Student: The target is a GCN5-related N-acetyltransferase from Alteromonadaceae. Its site spans a helix face and the neighboring strands and loops.

The target sequence is: MRGKHVLIRPYLPSDAVAHAAAVRETAISGCRWLDWMEEDYPEEESRSWLALSQAAIAKNIAFDMGIFASQGGEFLGAIAINRIEWNYRAANLGYWIKDSASGKGIATEAVRLMADYAFNALQLNRLELVIAEENFASRRVAEKAGAQFECLARARVLDYGKPCHAAIYSLIGDDLLQPQS

The starting minibinder, 72 residues long, is: MTEARRELKRIIPIFMALLARIRALEAEIAANGGASPEVYRALREAEEQFRDYMNRFADPQGYTPGRQIRRR

Predicted starting complex, target first:
Amino acid sequence: MRGKHVLIRPYLPSDAVAHAAAVRETAISGCRWLDWMEEDYPEEESRSWLALSQAAIAKNIAFDMGIFASQGGEFLGAIAINRIEWNYRAANLGYWIKDSASGKGIATEAVRLMADYAFNALQLNRLELVIAEENFASRRVAEKAGAQFECLARARVLDYGKPCHAAIYSLIGDDLLQPQS
Amino acid sequence: MTEARRELKRIIPIFMALLARIRALEAEIAANGGASPEVYRALREAEEQFRDYMNRFADPQGYTPGRQIRRR
């Protein structure tokens, strides 16, 4: 999946070095919401996760992919369609951008590209974005991508490991017909 | 080390062993042009376990853009 600034594709084994480096770079800012991130994240764990992600795609269980710069191929972050309910054709959409690539509209572009893939290639009906109430940057990405705020879900996720409310956003196919502002 | 990090380190080897078993069963079927019902059952069970683990340990939150807490 290729946009103006980003390419989204399945991981390759050779991506493990860049993936691990991005996790380590991002751990201080990211561990508030993604508490598996740490500054000494080993490359071997990236190799394992990338292999699991490839196998999950092959079996239509989850679609965990890398976000890359469309020119030069720099690894920028991760985006995933997971927790798929095939009988209802609904799923979760999650993403993260490494610190050095933050604030450049990359996440918004990636969400729209991945949503297009979900609705047109996977024939899903709905994507949910579950975002901690105080994760304002991720909430703004969801809103800029055209996701609709639905509710505040009580004690749904964690903030530094303690329960907090989550803003639930959704995307359906019609939401992608609007031009990005 | 966080509890989530400890859990992940414990679970990854289990995931990798399960994937290796799935691949071994698939290779047996391919090499023989088929397999016994017992082999197909074992493959289905392993695939169900793999799906359950992937779903259980998928992060329920959306991922965080990395700049939101840098304010300086």

Tutor: That binder offers two helices and a tail. Every structure and outcome here is computed, so each is a plausible guess rather than a measurement.

Student: What happens to binding when the binder carries M16E?

Tutor: Predicted binding deteriorates. Met16, in the binder's first helix, rests against the target's Ser48 and Leu52, whereas glutamate only grazes them, and the pose shifts. A charged group is probably a poor neighbor for that leucine. The start remains the running best.

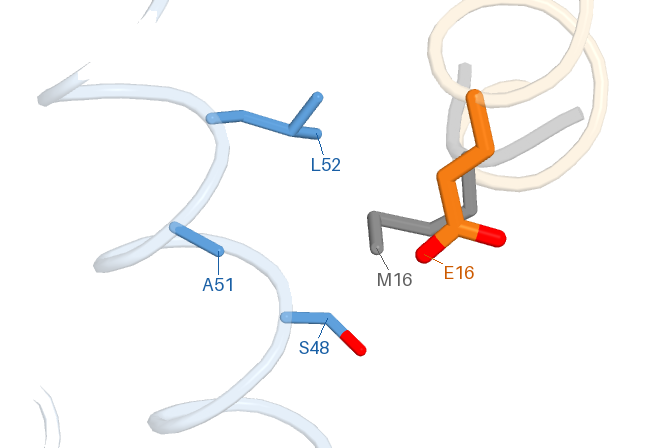
M16E beside target Ser48, Ala51 and Leu52, with the old side chain gray, the new one orange and target residues blue. Each close-up shows one of several predicted models, with close polar atoms joined by dashes; the discussion ignores those that don't recur across predictions.

Student: Is K9A with R51V predicted to improve on the running best?

Tutor: No, it is a step backward, and neither is kept. Alanine cannot form binder Lys9's salt bridge to target Glu38. Valine, in the second helix, still meets target Ile61 as Arg51 does, but the binder moves and loses some packing along the target helix. Either mutation could be responsible.

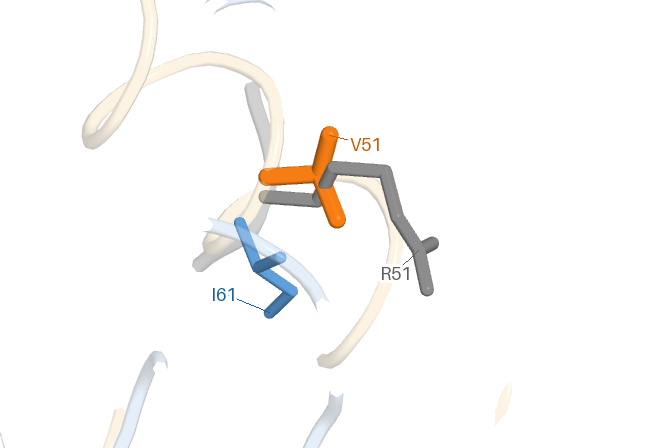
R51V next to target Ile61.

Student: For R5E with L19I, which way does binding move?

Tutor: Downward in the prediction, so both are dropped. The variant cannot be placed reliably, leaving its contacts unknown. Binder Leu19 normally touches target Ala55, while binder Arg5 lies against target Trp36 and Tyr41 and pairs with Glu38 and Glu45. Those acids plausibly repel a glutamate, though this round does not isolate that effect.

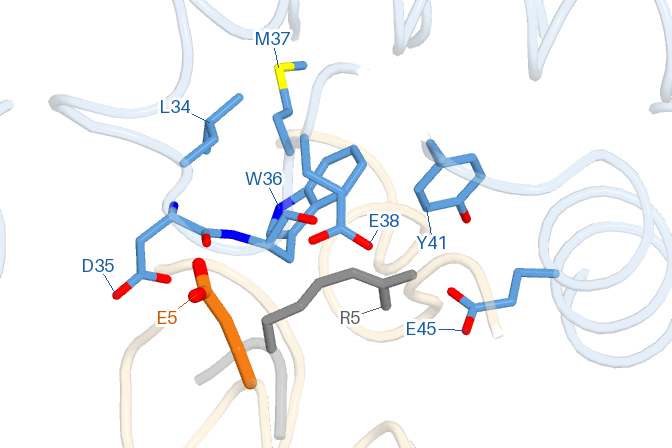
R5E laid onto the earlier pose, near target Trp36, Glu38, Tyr41 and Glu45.

Student: Good or bad for binding: P65G?

Tutor: Good, by prediction, and it becomes the running best. Neither residue does more than brush the target. But the pose shifts: binder Arg67 gains a backbone hydrogen bond with target Leu158 and binder Leu8 reaches target Trp36, although binder Lys9 loses its salt bridge. Removing proline's rigid ring may let the tail settle differently.

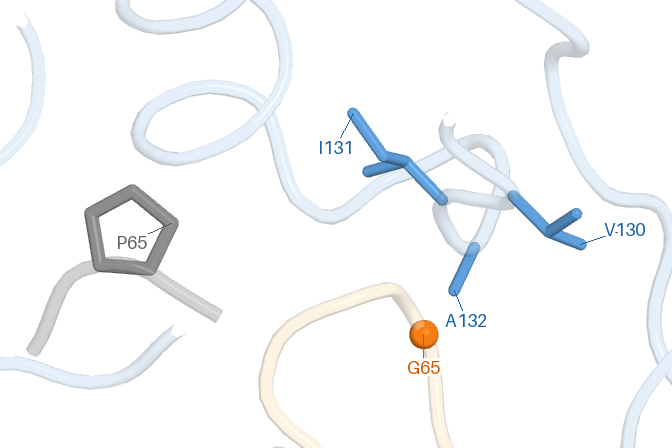
P65G near target Val130, Ile131 and Ala132, with the old binder laid onto the new pose.

Student: Does the variant with I12L and F57Y hold the target more tightly?

Tutor: The prediction says yes, and both carry forward. In the running best, binder Ile12 only skims the target helix, while leucine settles against target Glu45, perhaps because it branches farther from the backbone. Neither ring at binder position 57 makes a lasting contact here, but the credit belongs to the pair.

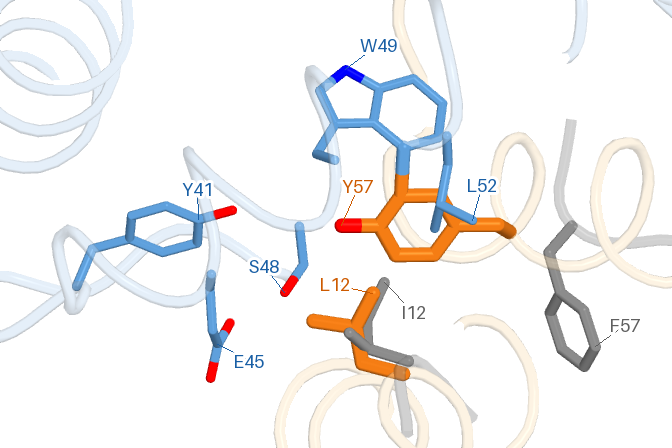
I12L and F57Y with target Glu45, Ser48, Trp49 and Leu52.

Student: What happens to binding with Q68R and I69V?

Tutor: It is expected to stay level, so the running best stands. Binder Gln68 hydrogen-bonds to target Arg83 and Asn92, whereas arginine sits near the like charge of target Arg156. Valine keeps the backbone bond to Arg156 but loses touch with target Leu158. The contacts do not explain why these changes cost so little.

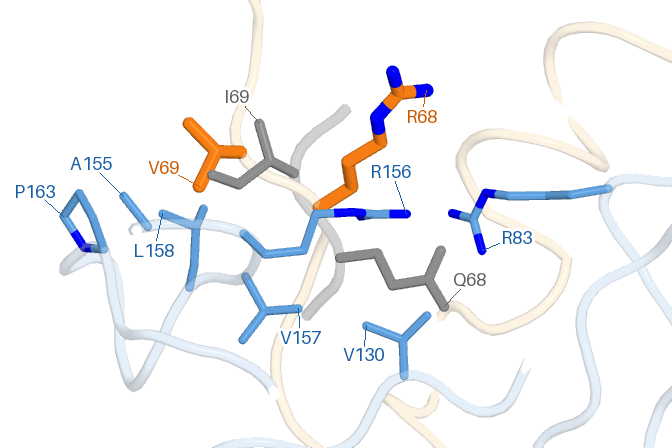
Q68R and I69V among target Arg83, Arg156, Val157 and Leu158.

Student: Is I22D with M54Y a predicted improvement?

Tutor: No, a large step backward, and both are discarded. Yet binder Asp22 gains a salt bridge to target Lys59. Tyr54 keeps methionine's target partners Trp49, Ala56 and Ile61, adds Leu52 and Ala62, and hydrogen-bonds to Asp64. These contacts do not account for the decline, though the shifted pose suggests the bulkier ring may displace the binder.

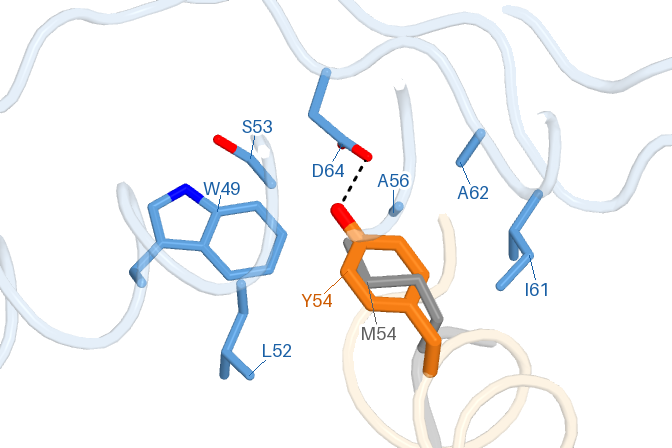
M54Y amid target Trp49, Leu52, Ala56, Ile61 and Asp64.

Student: In which direction do I22F and Y57R take binding?

Tutor: Sharply downward, as modelled, so neither stays. Binder Phe22 lacks even isoleucine's faint contact with target Lys59. Arg57 reaches target Trp49, but the pose changes and the binder's amino end loses contacts with target Asp35, Trp36 and Tyr160. Those losses may outweigh the gains.

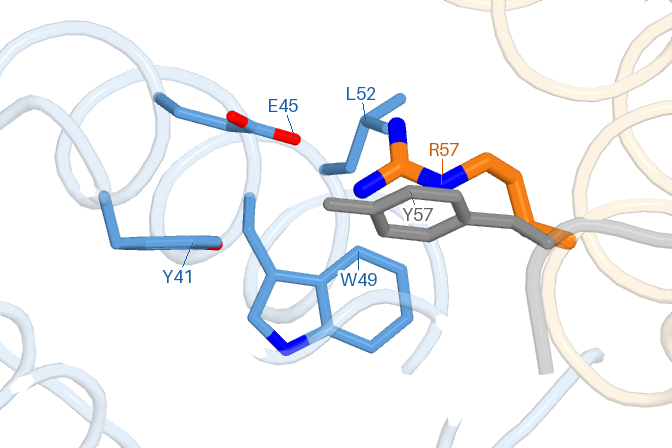
Y57R near target Tyr41, Glu45, Trp49 and Leu52.

Student: Are A4Y and G62M good or bad for binding?

Tutor: Neither, according to the prediction, and the running best is unchanged. Binder Tyr4 leans on target Asp35 and Trp36 just as alanine does, and Met62, like glycine, hardly meets the target. The extra bulk seems to find little to do.

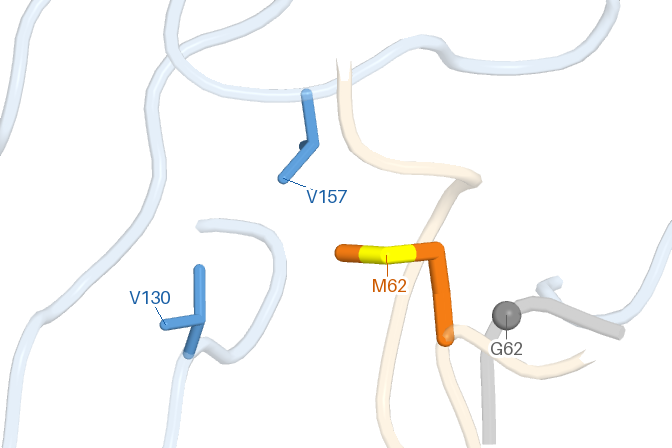
G62M with target Val130 and Val157.

Student: Do F15L and R71F tighten the binder's hold?

Tutor: Seemingly yes: the predicted grip improves, and both join the running best. Binder Leu15 retains phenylalanine's contact with target Leu52, while position 71 has no stable partner before or after. Binder Leu8 regains target Trp36, lost when I12L and F57Y enter, and binder Ile69 slips off target Leu158. The contacts offer no clear cause.

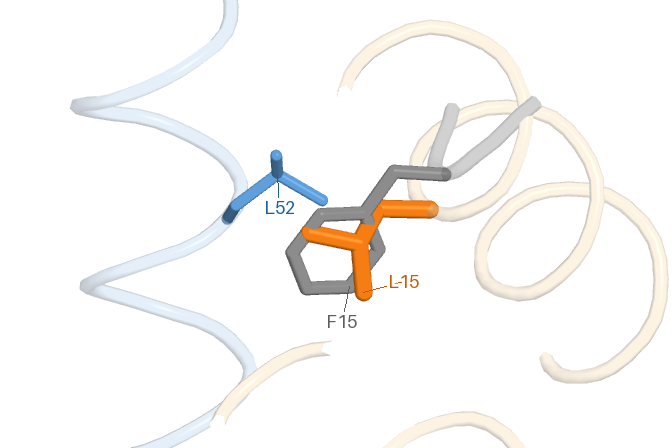
F15L beside target Leu52.

Student: What happens when the binder carries I22Q and E47D?

Tutor: Computed binding deteriorates, and the pair is left behind. Binder Gln22 gains a hydrogen bond to target Lys59. The shorter Asp47 keeps its salt bridge to that lysine but no longer lies along it, and binder Glu26 loses its own bridge there. The earlier arrangement around Lys59 apparently suits it better.

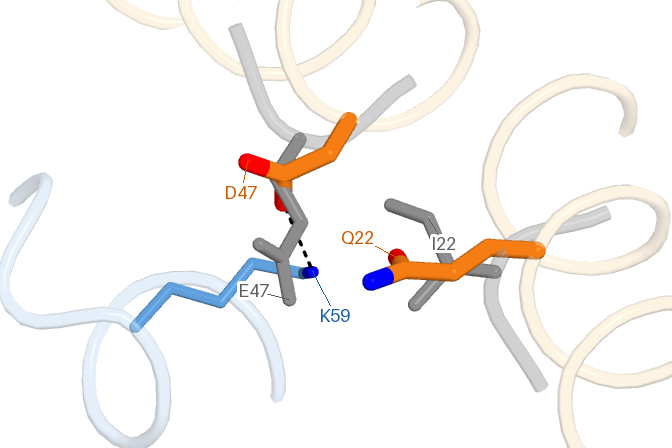
E47D and I22Q around target Lys59.

Student: Is L12F with L15F predicted to beat the running best?

Tutor: No, it falls behind, so the leucines stay. Binder Phe12 keeps target Glu45 and trades Ser48 for Trp49 and Leu52, which binder Phe15 also touches. The pose moves, suggesting that the rings together crowd this helix face.

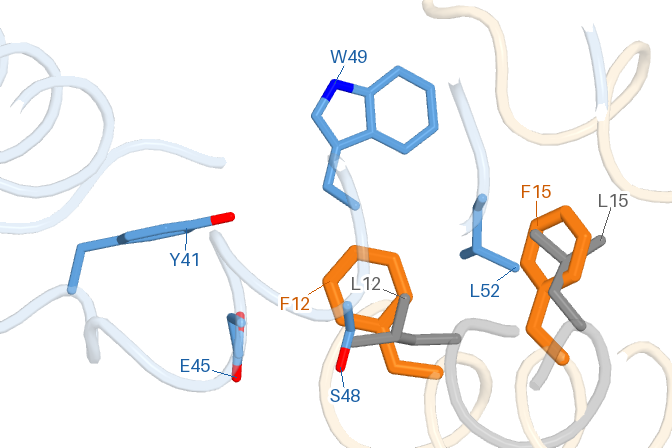
L12F and L15F facing target Glu45, Ser48, Trp49 and Leu52.

Student: For E26Q with Y63E, what is the direction of any change?

Tutor: Predicted binding goes down, and neither is retained. Neutral Gln26 forfeits the binder's salt bridge from that position to target Lys59. Binder Tyr63 nestles against target Tyr95 and Trp96, whereas glutamate ends up by target Arg156 and Val157 in an altered pose. Losing either the charge pair or the aromatic packing could matter.

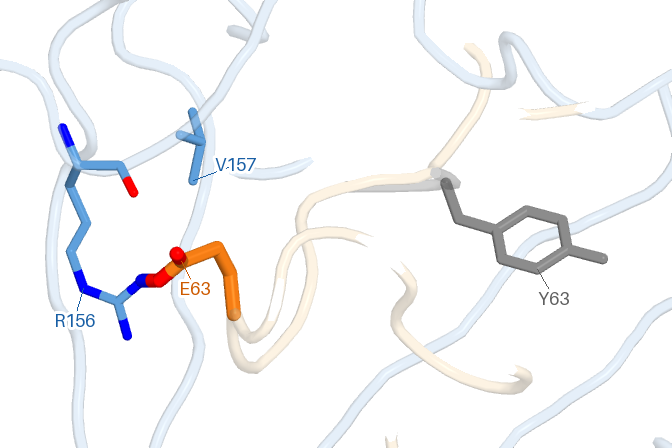
Y63E near target Arg156 and Val157, with the old binder laid onto the new pose.

Student: Good or bad: P60V with T64G?

Tutor: Good for predicted binding, giving a new running best. Binder Thr64 touches target Tyr95 and hydrogen-bonds to Val130, while glycine instead bonds through its backbone to target Ala132 and Asn135. Val60 scarcely reaches target Trp36, but binder Gly66 gains a backbone bond with target Trp33. Together the mutations may free the chain to follow the surface.

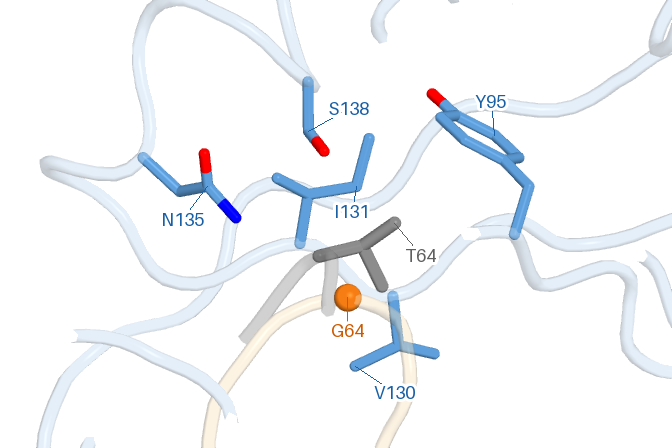
T64G with target Tyr95, Val130 and Asn135.

Student: Does the variant with F50V and G65W hold on more tightly?

Tutor: Seemingly not; its modelled grip loosens, and both are set aside. Binder Phe50 spans target Leu52, Ala55, Ala56 and Ile61, while valine reaches only Ile61. Trp65 adds packing with target Leu34, Tyr95, Trp96 and Ser138, but binder Arg72 loses its salt bridge to target Glu85. Lost helix packing, a stiffer tail or both may be the cause.

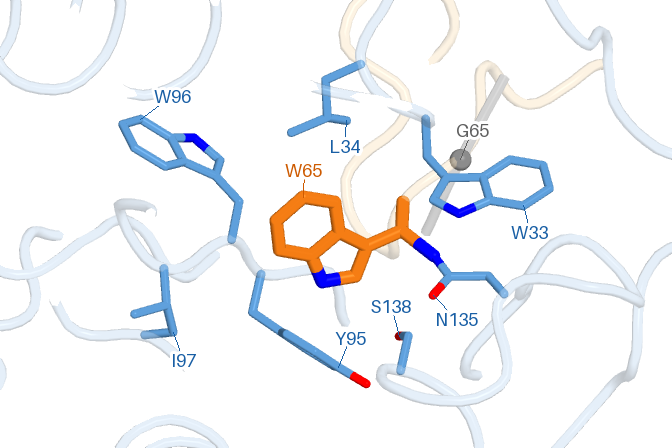
G65W among target Leu34, Tyr95, Trp96 and Ser138.

Student: Which design is best overall?

Tutor: The one carrying I12L, F15L, F57Y, P60V, T64G, P65G and R71F, which is predicted to bind far better than the start.

Its sequence is: MTEARRELKRILPILMALLARIRALEAEIAANGGASPEVYRALREAEEQFRDYMNRYADVQGYGGGRQIRFR

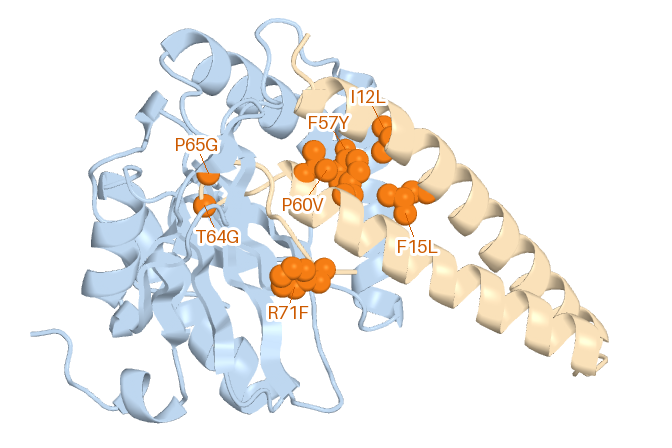
The final complex, with the target pale blue, the binder pale orange and side chains that differ from the start as orange spheres.

Student: What does this target want from a binder?

Tutor: The predictions favor a fitted hydrophobic face against the target surface from Glu45 to Ile61: binder leucines at 12, 15 and 19, methionines at 16 and 54, and Phe50. Complementary charges flank it, with binder Arg5 meeting target Glu38 and Glu45, and binder Glu26 and Glu47 meeting target Lys59.

In the binder's tail, they favor aromatic Tyr63 against target Tyr95 and Trp96, glycines at 64 and 65, and backbone bonds from Arg67 and Ile69 to target Leu158 and Arg156.

They disfavor glutamate at binder position 16. With less certainty, since these mutations come in pairs, they also disfavor acids at 5 or 63, rings at both 12 and 15, tyrosine at 54, arginine at 57 and a small side chain at 50. Added contacts alone do not ensure better predicted binding, especially when the binder shifts and gives up others.